The target was mitochondrial glutaredoxin-related protein 5 from Acalyptratae.

Target sequence: MNRICQSLRHPRYQILATTAPQSLLTRFLAADAATGAAVDKATMDKLVRTNKVVVFMKGNPQAPRCGFSNAVVQIMRMHGVQYDAHDVLQNESLRQGVKDYTDWPTIPQVFINGEFVGGCDILLQMHQSGDLIEELKKAGIISELLKAEEAKQQDDKAK

Starting nanobody, numbered sequentially along the chain: EVQLVESGGGLVQAGESLRLSCAASGSIDSRAVIGWYRQPPGKQREGVAAILGLGGTHYAESVKGRFAISKANAKNTVYLQMNSLRPEDTAVYYCKVKTVSEEYWGQGTQVTVSS

Predicted starting complex, target first:
Amino acid sequence: MNRICQSLRHPRYQILATTAPQSLLTRFLAADAATGAAVDKATMDKLVRTNKVVVFMKGNPQAPRCGFSNAVVQIMRMHGVQYDAHDVLQNESLRQGVKDYTDWPTIPQVFINGEFVGGCDILLQMHQSGDLIEELKKAGIISELLKAEEAKQQDDKAK
Amino acid sequence: EVQLVESGGGLVQAGESLRLSCAASGSIDSRAVIGWYRQPPGKQREGVAAILGLGGTHYAESVKGRFAISKANAKNTVYLQMNSLRPEDTAVYYCKVKTVSEEYWGQGTQVTVSS
């Protein structure tokens, strides 16, 4: 049906790759530095399923390198969530691969149960609404905020 | 399988508005990324706007402030409101629905903006 999806999946890099036969060495050098192979779909499929929660971020949970990634780390800490974190600043192929995988252009990117949930703004919205507790529960994760709420209710009843 | 049908394209004058629609023939995963792409004459297809299942949006810099993506979940339809149109916006516009496992494209709708 629509046979052009290959060029659309990677338009910026496909364009640069198609100019390689022209032997334009100055553009070729810049393009080579920018066009390292993106992590493919099969590898991304595996990465997003290595844990119930997987996060692609700038930096790592101990040293986030941007405010958006830091916000995701803090939200996960508040809920007590164990997750796999991948630092895309150390791996441009991974950075491009995750963007291609989701068609979402920004980092961080959060996956729950192998499904893309969103980035910092969506996770923050879910945290503030209480929806994140429910999404974690669907994945078999009991939020520490929920446990604290239930423990408080039991203490109140015992009084 | 899900089929996507774009509509609302046409010929308009610069400065006018159009609203594109993308109707899905079946159920779309609530976590899908839904986007509009365009292919200008003689150029490669480029991203225009995208919306997440929970409502987060993203726009290409060239359309930011002029275009608005939205969705009506009850109708399985995504909209692209295009205001203050320019001749440079002339293109075939495509709707795309993507999950981690599936990808669907519409057939496209022509938008032509004359000066």

All structures and binding effects described here were predicted by computation, and none was measured.

The first mutant, R31Y+L54Y+G56V, had much lower predicted affinity than the starting design. In the starting nanobody, Arg31 of CDR1 lay against target Glu115 and formed a salt bridge with Glu135. In CDR2, Leu54 rested on target Ile122 and Met126, while Gly56 only grazed Trp104 and Ile122. The mutant could not be placed reliably on the target. Loss of the charge pair or the added bulk may have been responsible, but the three effects could not be separated.

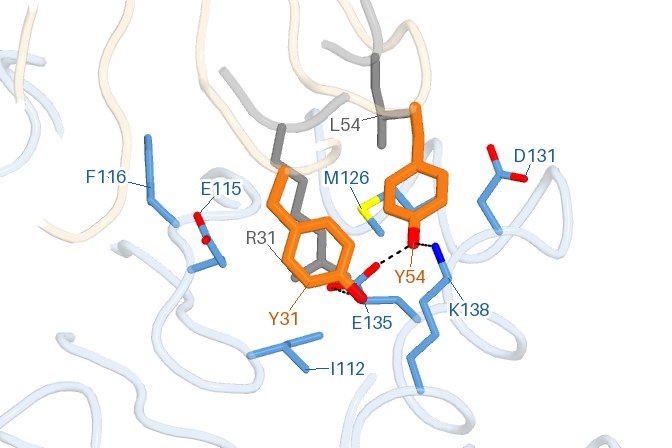
R31Y and L54Y near target Glu115, Met126 and Glu135, with old side chains in gray, new ones in orange and target residues in blue. Only one of the repeated predictions is pictured each time, with dashes for its possible hydrogen bonds; the text goes by what most predictions agree on, which may be fewer bonds.

With G53N+L54Y+H58W, all in CDR2, the modelled interaction became weaker, and the starting sequence remained the working design. Neither glycine nor asparagine at position 53 made a lasting contact. Tyr54 kept the leucine's contacts with target Ile122 and Met126, reached Asp131 and formed a backbone hydrogen bond to Gln125. Trp58 lay against target Trp104 and Pro105, as the histidine had, and the nanobody shifted on the target. These contacts did not explain the decline.

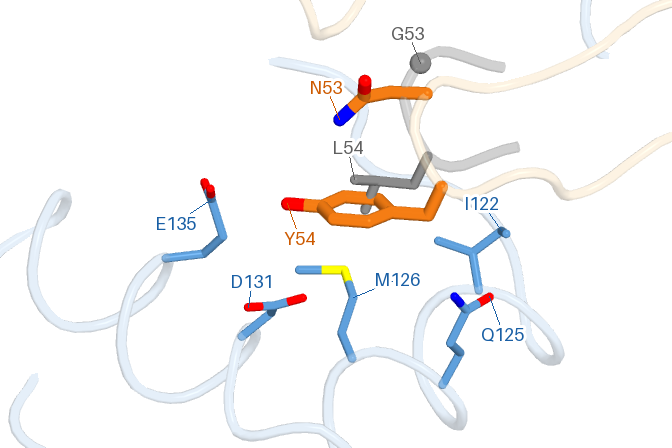
L54Y and G53N with target Ile122, Gln125, Met126 and Asp131.

S101G, in CDR3, was predicted to be severely damaging. Ser101 had no persistent contact with the target, yet no reliable complex was obtained without it. Glycine allows the backbone more freedom, so the mutation may have loosened the loop that presented the nanobody's Lys96, Lys98 and Val100 to the target.

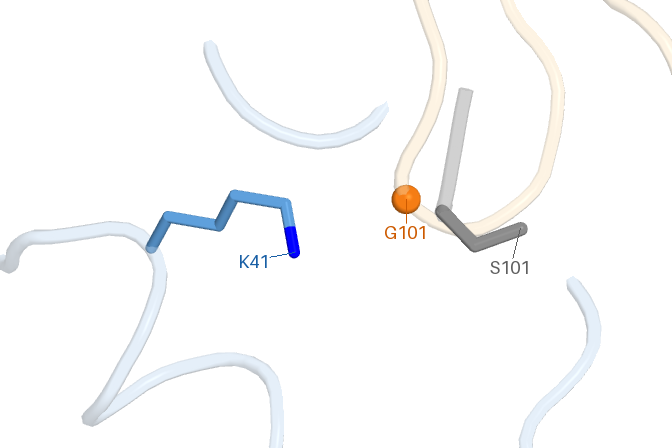
S101G near target Lys41, with the mutant superimposed on the pose of the working design.

Predicted binding was much weaker for R31V+V33L+K96S. The mutations removed two salt bridges, one from Arg31 in CDR1 to target Glu135 and one from Lys96 in CDR3 to target Asp103. They also enlarged Val33 of CDR1, which had fitted against target Asp103 and Phe116. The mutant had no well-defined binding mode. Withdrawing positive charge from acidic partners was a plausible cause, although crowding by the leucine could also have contributed.

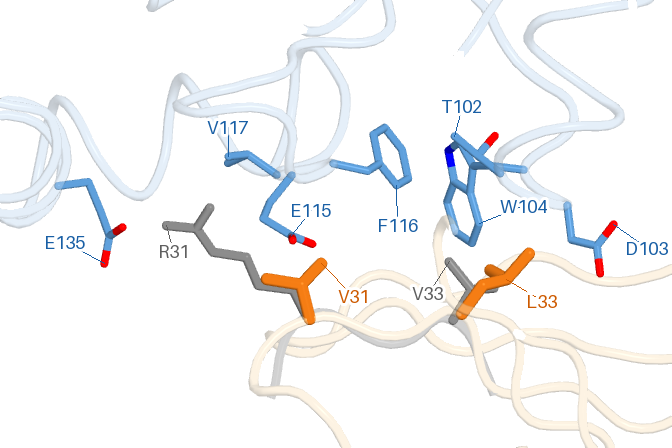
R31V and V33L overlaid on the working design's pose, with target Asp103, Glu115, Phe116 and Glu135.

The CDR3 mutant E103L was far inferior by the score. The nanobody's Glu103 had not engaged the target steadily, and the mutant's position on the target was uncertain, so the contacts offered no explanation. Exchanging a charged side chain for a hydrophobic one may have affected the loop's conformation.

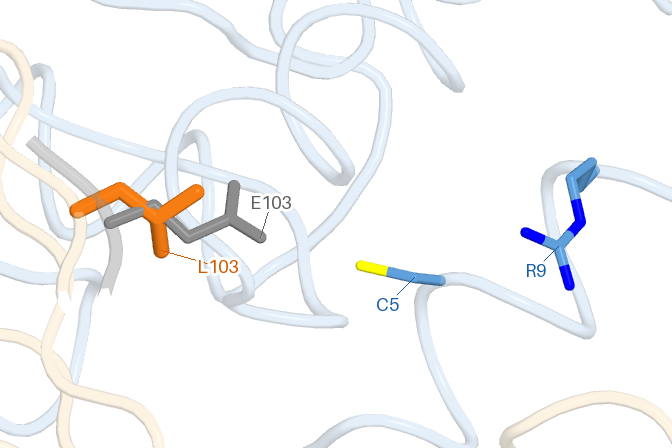
E103L with target Cys5 and Arg9.

D29S+G53N+H58W gave much higher predicted affinity and became the working design. Positions 29 in CDR1 and 53 in CDR2 had no stable target contact before or after mutation. Trp58 in CDR2 retained the histidine's partners, target Trp104 and Pro105, and its larger ring may have covered this nonpolar surface better. The nanobody also moved, and its Lys98 lost contact with target Tyr101 and Thr102. The gain could not be assigned to one mutation. Because G53N+H58W had also been present in the second mutant, the contrast suggested that L54Y was harmful, that D29S helped indirectly, or both.

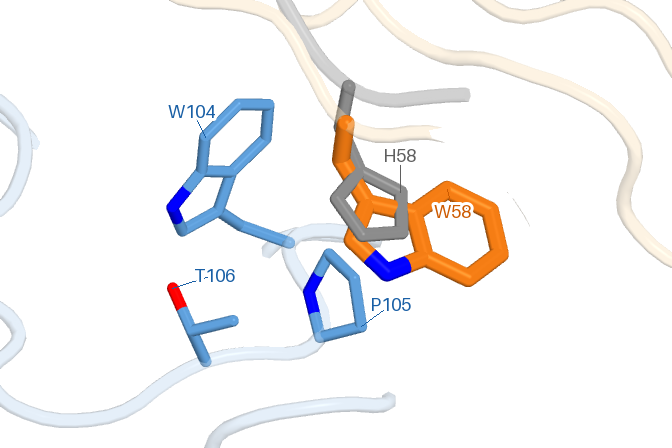
H58W beside target Trp104, Pro105 and Thr106.

On this background, R31Y+I51L+L52I made the modelled interaction far weaker. Arg31 in CDR1 had been forming salt bridges with both Glu115 and Glu135 of the target. In CDR2, Ile51 had only brushed target Trp104, whereas Leu52 sat against Trp104 and Ile122. No dependable complex emerged for the mutant. The result was consistent with a need for positive charge at position 31, but Arg31 was never replaced alone, and the altered branching at positions 51 and 52 may have mattered too.

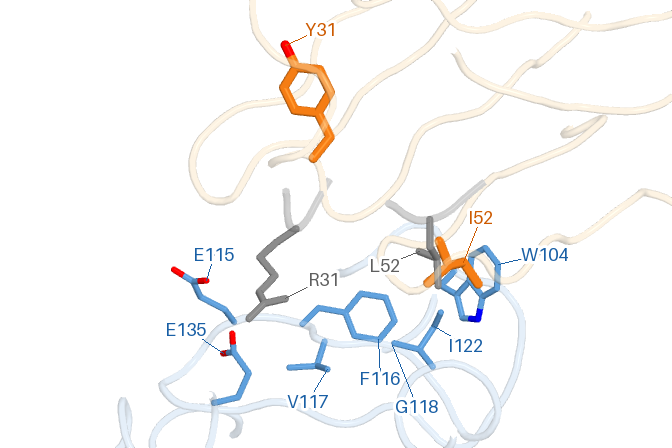
L52I and R31Y superimposed on the working design's pose, with target Trp104, Glu115, Ile122 and Glu135.

G56V, in CDR2, was predicted to be advantageous and was carried forward. Where glycine had made only marginal contact with target Trp104 and Ile122, valine settled against both and against Asp121. Elsewhere, nanobody Leu52 gained contact with target Phe116 and Leu54 with target Gln125, while Arg31 no longer lay against target Glu115. The small hydrophobic side chain probably filled a space that glycine had left open. This made the tyrosines the likelier cause of the first mutant's decline, although the backgrounds differed.

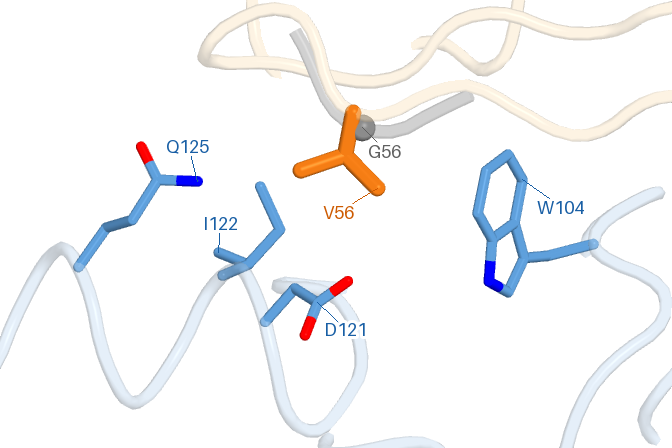
G56V among target Trp104, Asp121, Ile122 and Gln125.

Predicted affinity fell sharply with K98R in CDR3. Lys98 had rested against target Asp103, and the arginine mutant could not be positioned with confidence. Since the charge was unchanged, the broader guanidinium group may have fitted poorly beside this target loop.

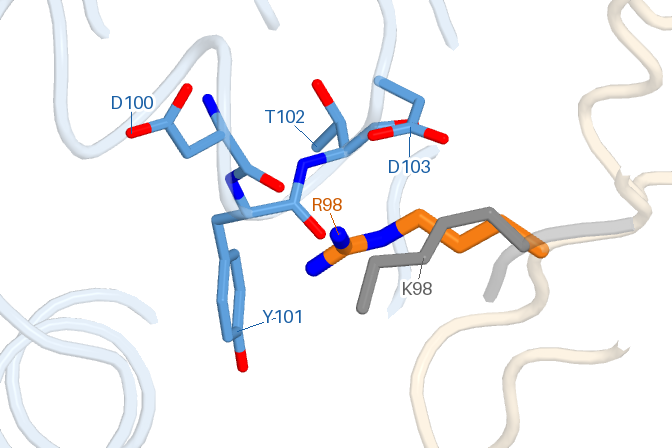
K98R overlaid on the working design's pose, with target Asp100, Tyr101, Thr102 and Asp103.

V100Y, also in CDR3, led to much weaker predicted binding. Val100 had sat against target Tyr101, whereas the tyrosine made only glancing contacts with that residue and with Lys41, Arg49 and Glu115. The nanobody shifted, and its Val33 lost contact with target Trp104. The ring was probably too large to sit where the valine had, disturbing the fit beyond its own site.

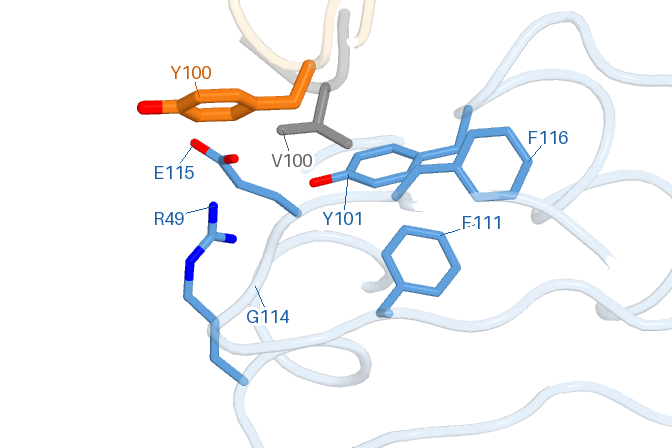
V100Y with target Arg49, Tyr101, Phe111 and Glu115.

At the same position, V100Q was inferior by the score, and valine was retained. Gln100 contacted target Tyr101, Phe111 and Glu115, and formed hydrogen bonds to Tyr101 and to the backbone of Gly114 and Phe116. These additional contacts did not account for the outcome. One possibility was that the new bonds failed to repay the cost of stripping water from the amide. Together, the two substitutions suggested a preference for a compact, nonpolar side chain.

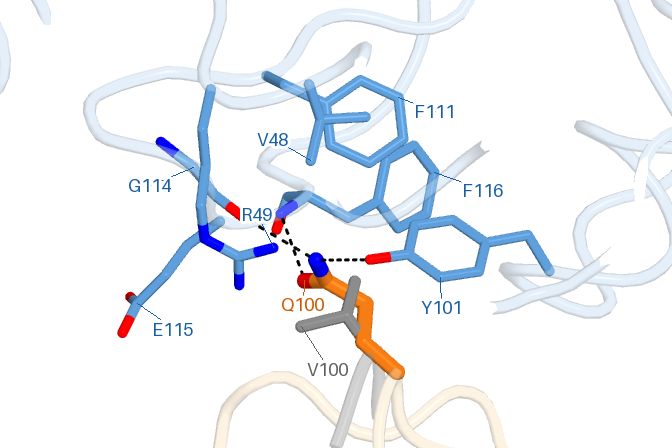
V100Q with target Tyr101, Phe111, Gly114, Glu115 and Phe116.

The combination V33D+A50L+L54Q was predicted to be highly damaging. Val33 in CDR1 had contacted target Asp103, Trp104 and Phe116. In CDR2, Ala50 had touched target Trp104, and Leu54 had lain along Ile122 and Gln125. The mutant yielded no trustworthy arrangement, and each mutation had a possible cost. Aspartate brought negative charge toward an acidic and aromatic patch, leucine added bulk beside the target's tryptophan, and glutamine made a hydrophobic contact polar. Their individual contributions were not resolved.

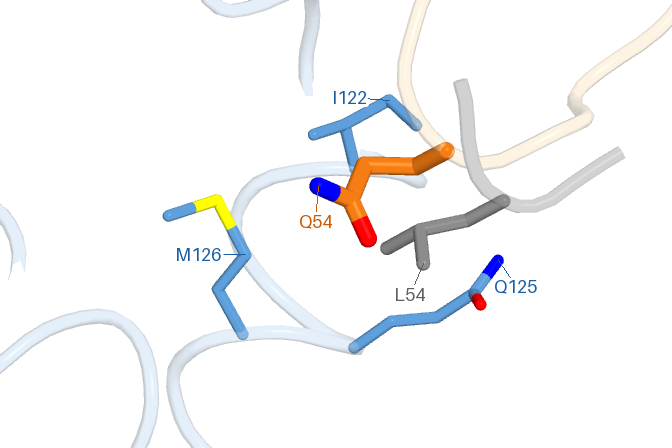
L54Q superimposed on the working design's pose, with target Ile122, Gln125 and Met126.

The modelled interaction grew stronger with N53W in CDR2, which joined the working design. Asn53 had by this stage just reached target Ile122. Trp53 lay against both Ile122 and Met126 and formed a hydrogen bond to the backbone of target Val117. The indole appeared to suit this site by offering a broad nonpolar face to the helix and an NH donor to the neighbouring strand.

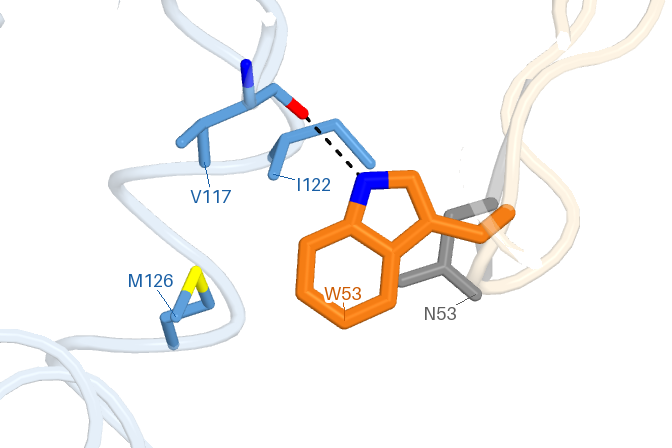
N53W beside target Val117, Ile122 and Met126.

W53I lowered predicted affinity greatly. Isoleucine lost the hydrogen bond to target Val117 and the contact with Met126, and it only skimmed Ile122. The adjacent nanobody residue, Leu54, also lost contact with target Gln125. Hydrophobic character alone therefore seemed insufficient at position 53.

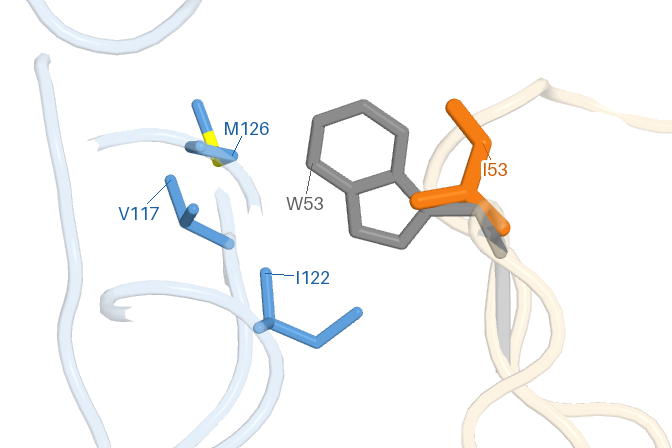
W53I with target Val117, Ile122 and Met126.

S101R, in CDR3, was predicted to be tolerated, with essentially no change, and was not carried forward. Unlike the serine, which had no steady partner, Arg101 formed a salt bridge with target Glu115, and the backbone of nanobody Val100 gained a hydrogen bond to target Lys41. However, the arginine also came close to target Arg49, and repulsion between these positive charges may have cancelled the gains. Tolerance of arginine but not glycine fitted the idea that this position affected loop shape.

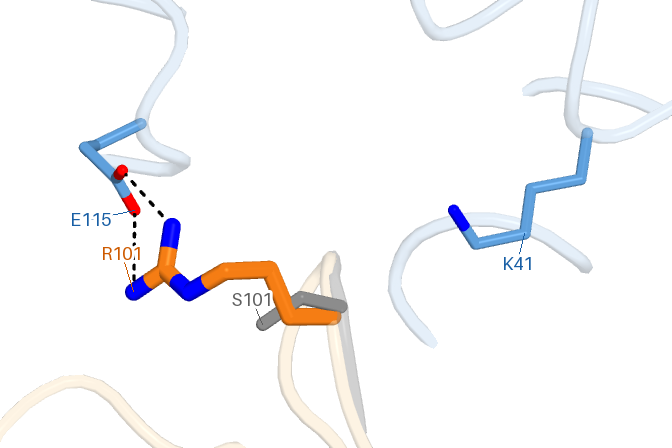
S101R near target Lys41 and Glu115.

For W53V, in CDR2, predicted binding was far weaker than for the working design. Valine made no sustained contact with the target, giving up the tryptophan's interactions with Val117, Ile122 and Met126. Like isoleucine, it branches close to the backbone and has no side-chain donor, so it probably lacked both the reach and the chemistry for this site.

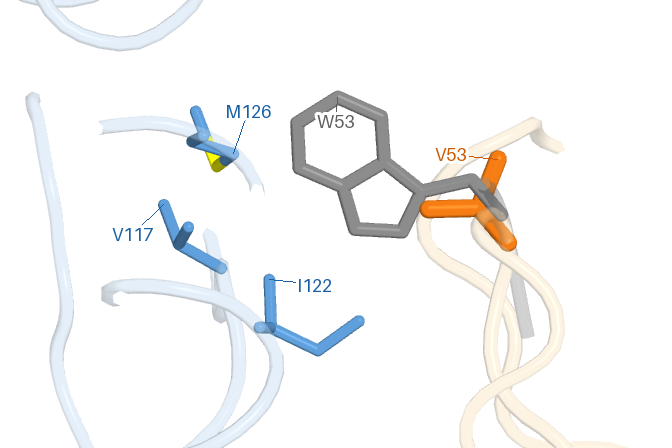
W53V with target Val117, Ile122 and Met126.

W53H left predicted affinity about the same, and tryptophan was kept. Histidine preserved the hydrogen bond to the backbone of target Val117 and the contact with Ile122, but not the contact with Met126. This suggested that a ring able to donate the hydrogen bond mattered more than reaching Met126. Asparagine also carries a donor but had not made this bond, so geometry probably counted as well.

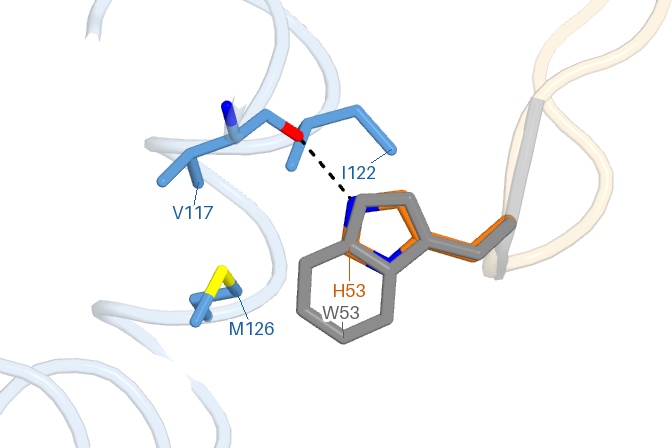
W53H with target Val117, Ile122 and Met126.

The CDR2 mutation L52F weakened the modelled interaction drastically. Leu52 had been nestled among target Trp104, Phe116 and Ile122, and no reliable placement was found with phenylalanine. Although both side chains are hydrophobic, the larger, rigid ring probably did not fit the available space.

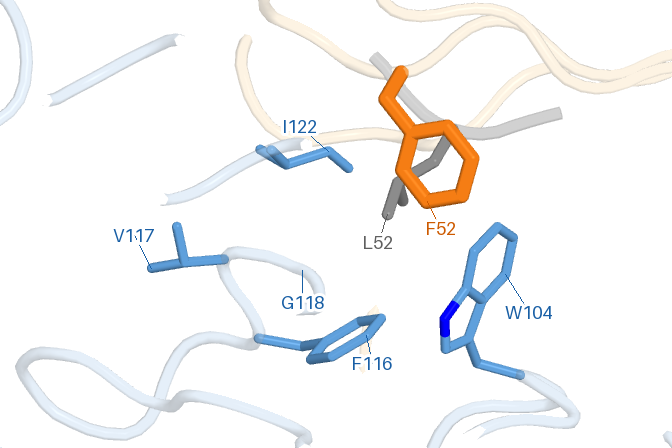
L52F among target Trp104, Phe116, Val117, Gly118 and Ile122.

The best design overall carried D29S+G53W+G56V+H58W relative to the starting nanobody. It was far superior to the start by the score, and its interface was predicted with confidence.

Final sequence: EVQLVESGGGLVQAGESLRLSCAASGSISSRAVIGWYRQPPGKQREGVAAILWLGVTWYAESVKGRFAISKANAKNTVYLQMNSLRPEDTAVYYCKVKTVSEEYWGQGTQVTVSS

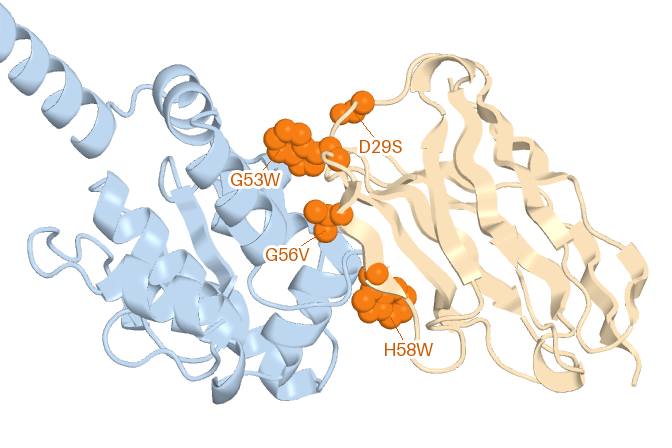
The whole final complex, with the target in pale blue, the nanobody in pale orange and the side chains that differ from the start as orange spheres.

Overall, the predictions favored a binder that covered the target's Trp104, Phe116 and Ile122 with closely fitted nonpolar side chains. Nanobody Val33, Ala50, Leu52, Leu54 and Val56 supplied this cover, and Trp58 extended it to target Pro105. Single mutations gave the clearest support for valine at position 56 and for tryptophan or histidine at position 53, where the ring could both touch target Ile122 and bond to the Val117 backbone. Around this patch, the favored design met the target's acidic residues with complementary partners: Arg31 for Glu135, and Lys96, Lys98 and framework Tyr37 for Asp103. A compact valine at binder position 100 was preferred against target Tyr101.

The predictions disfavored the larger side chains tried at binder positions 52, 98 and 100, and branched aliphatic residues at position 53. They also disfavored glycine at binder position 101 and leucine at 103, even though the original residues made no steady target contact. Removing the charge of Arg31 or Lys96 and adding polar groups to the nonpolar patch appeared unfavorable too, although these changes were tested only in combinations.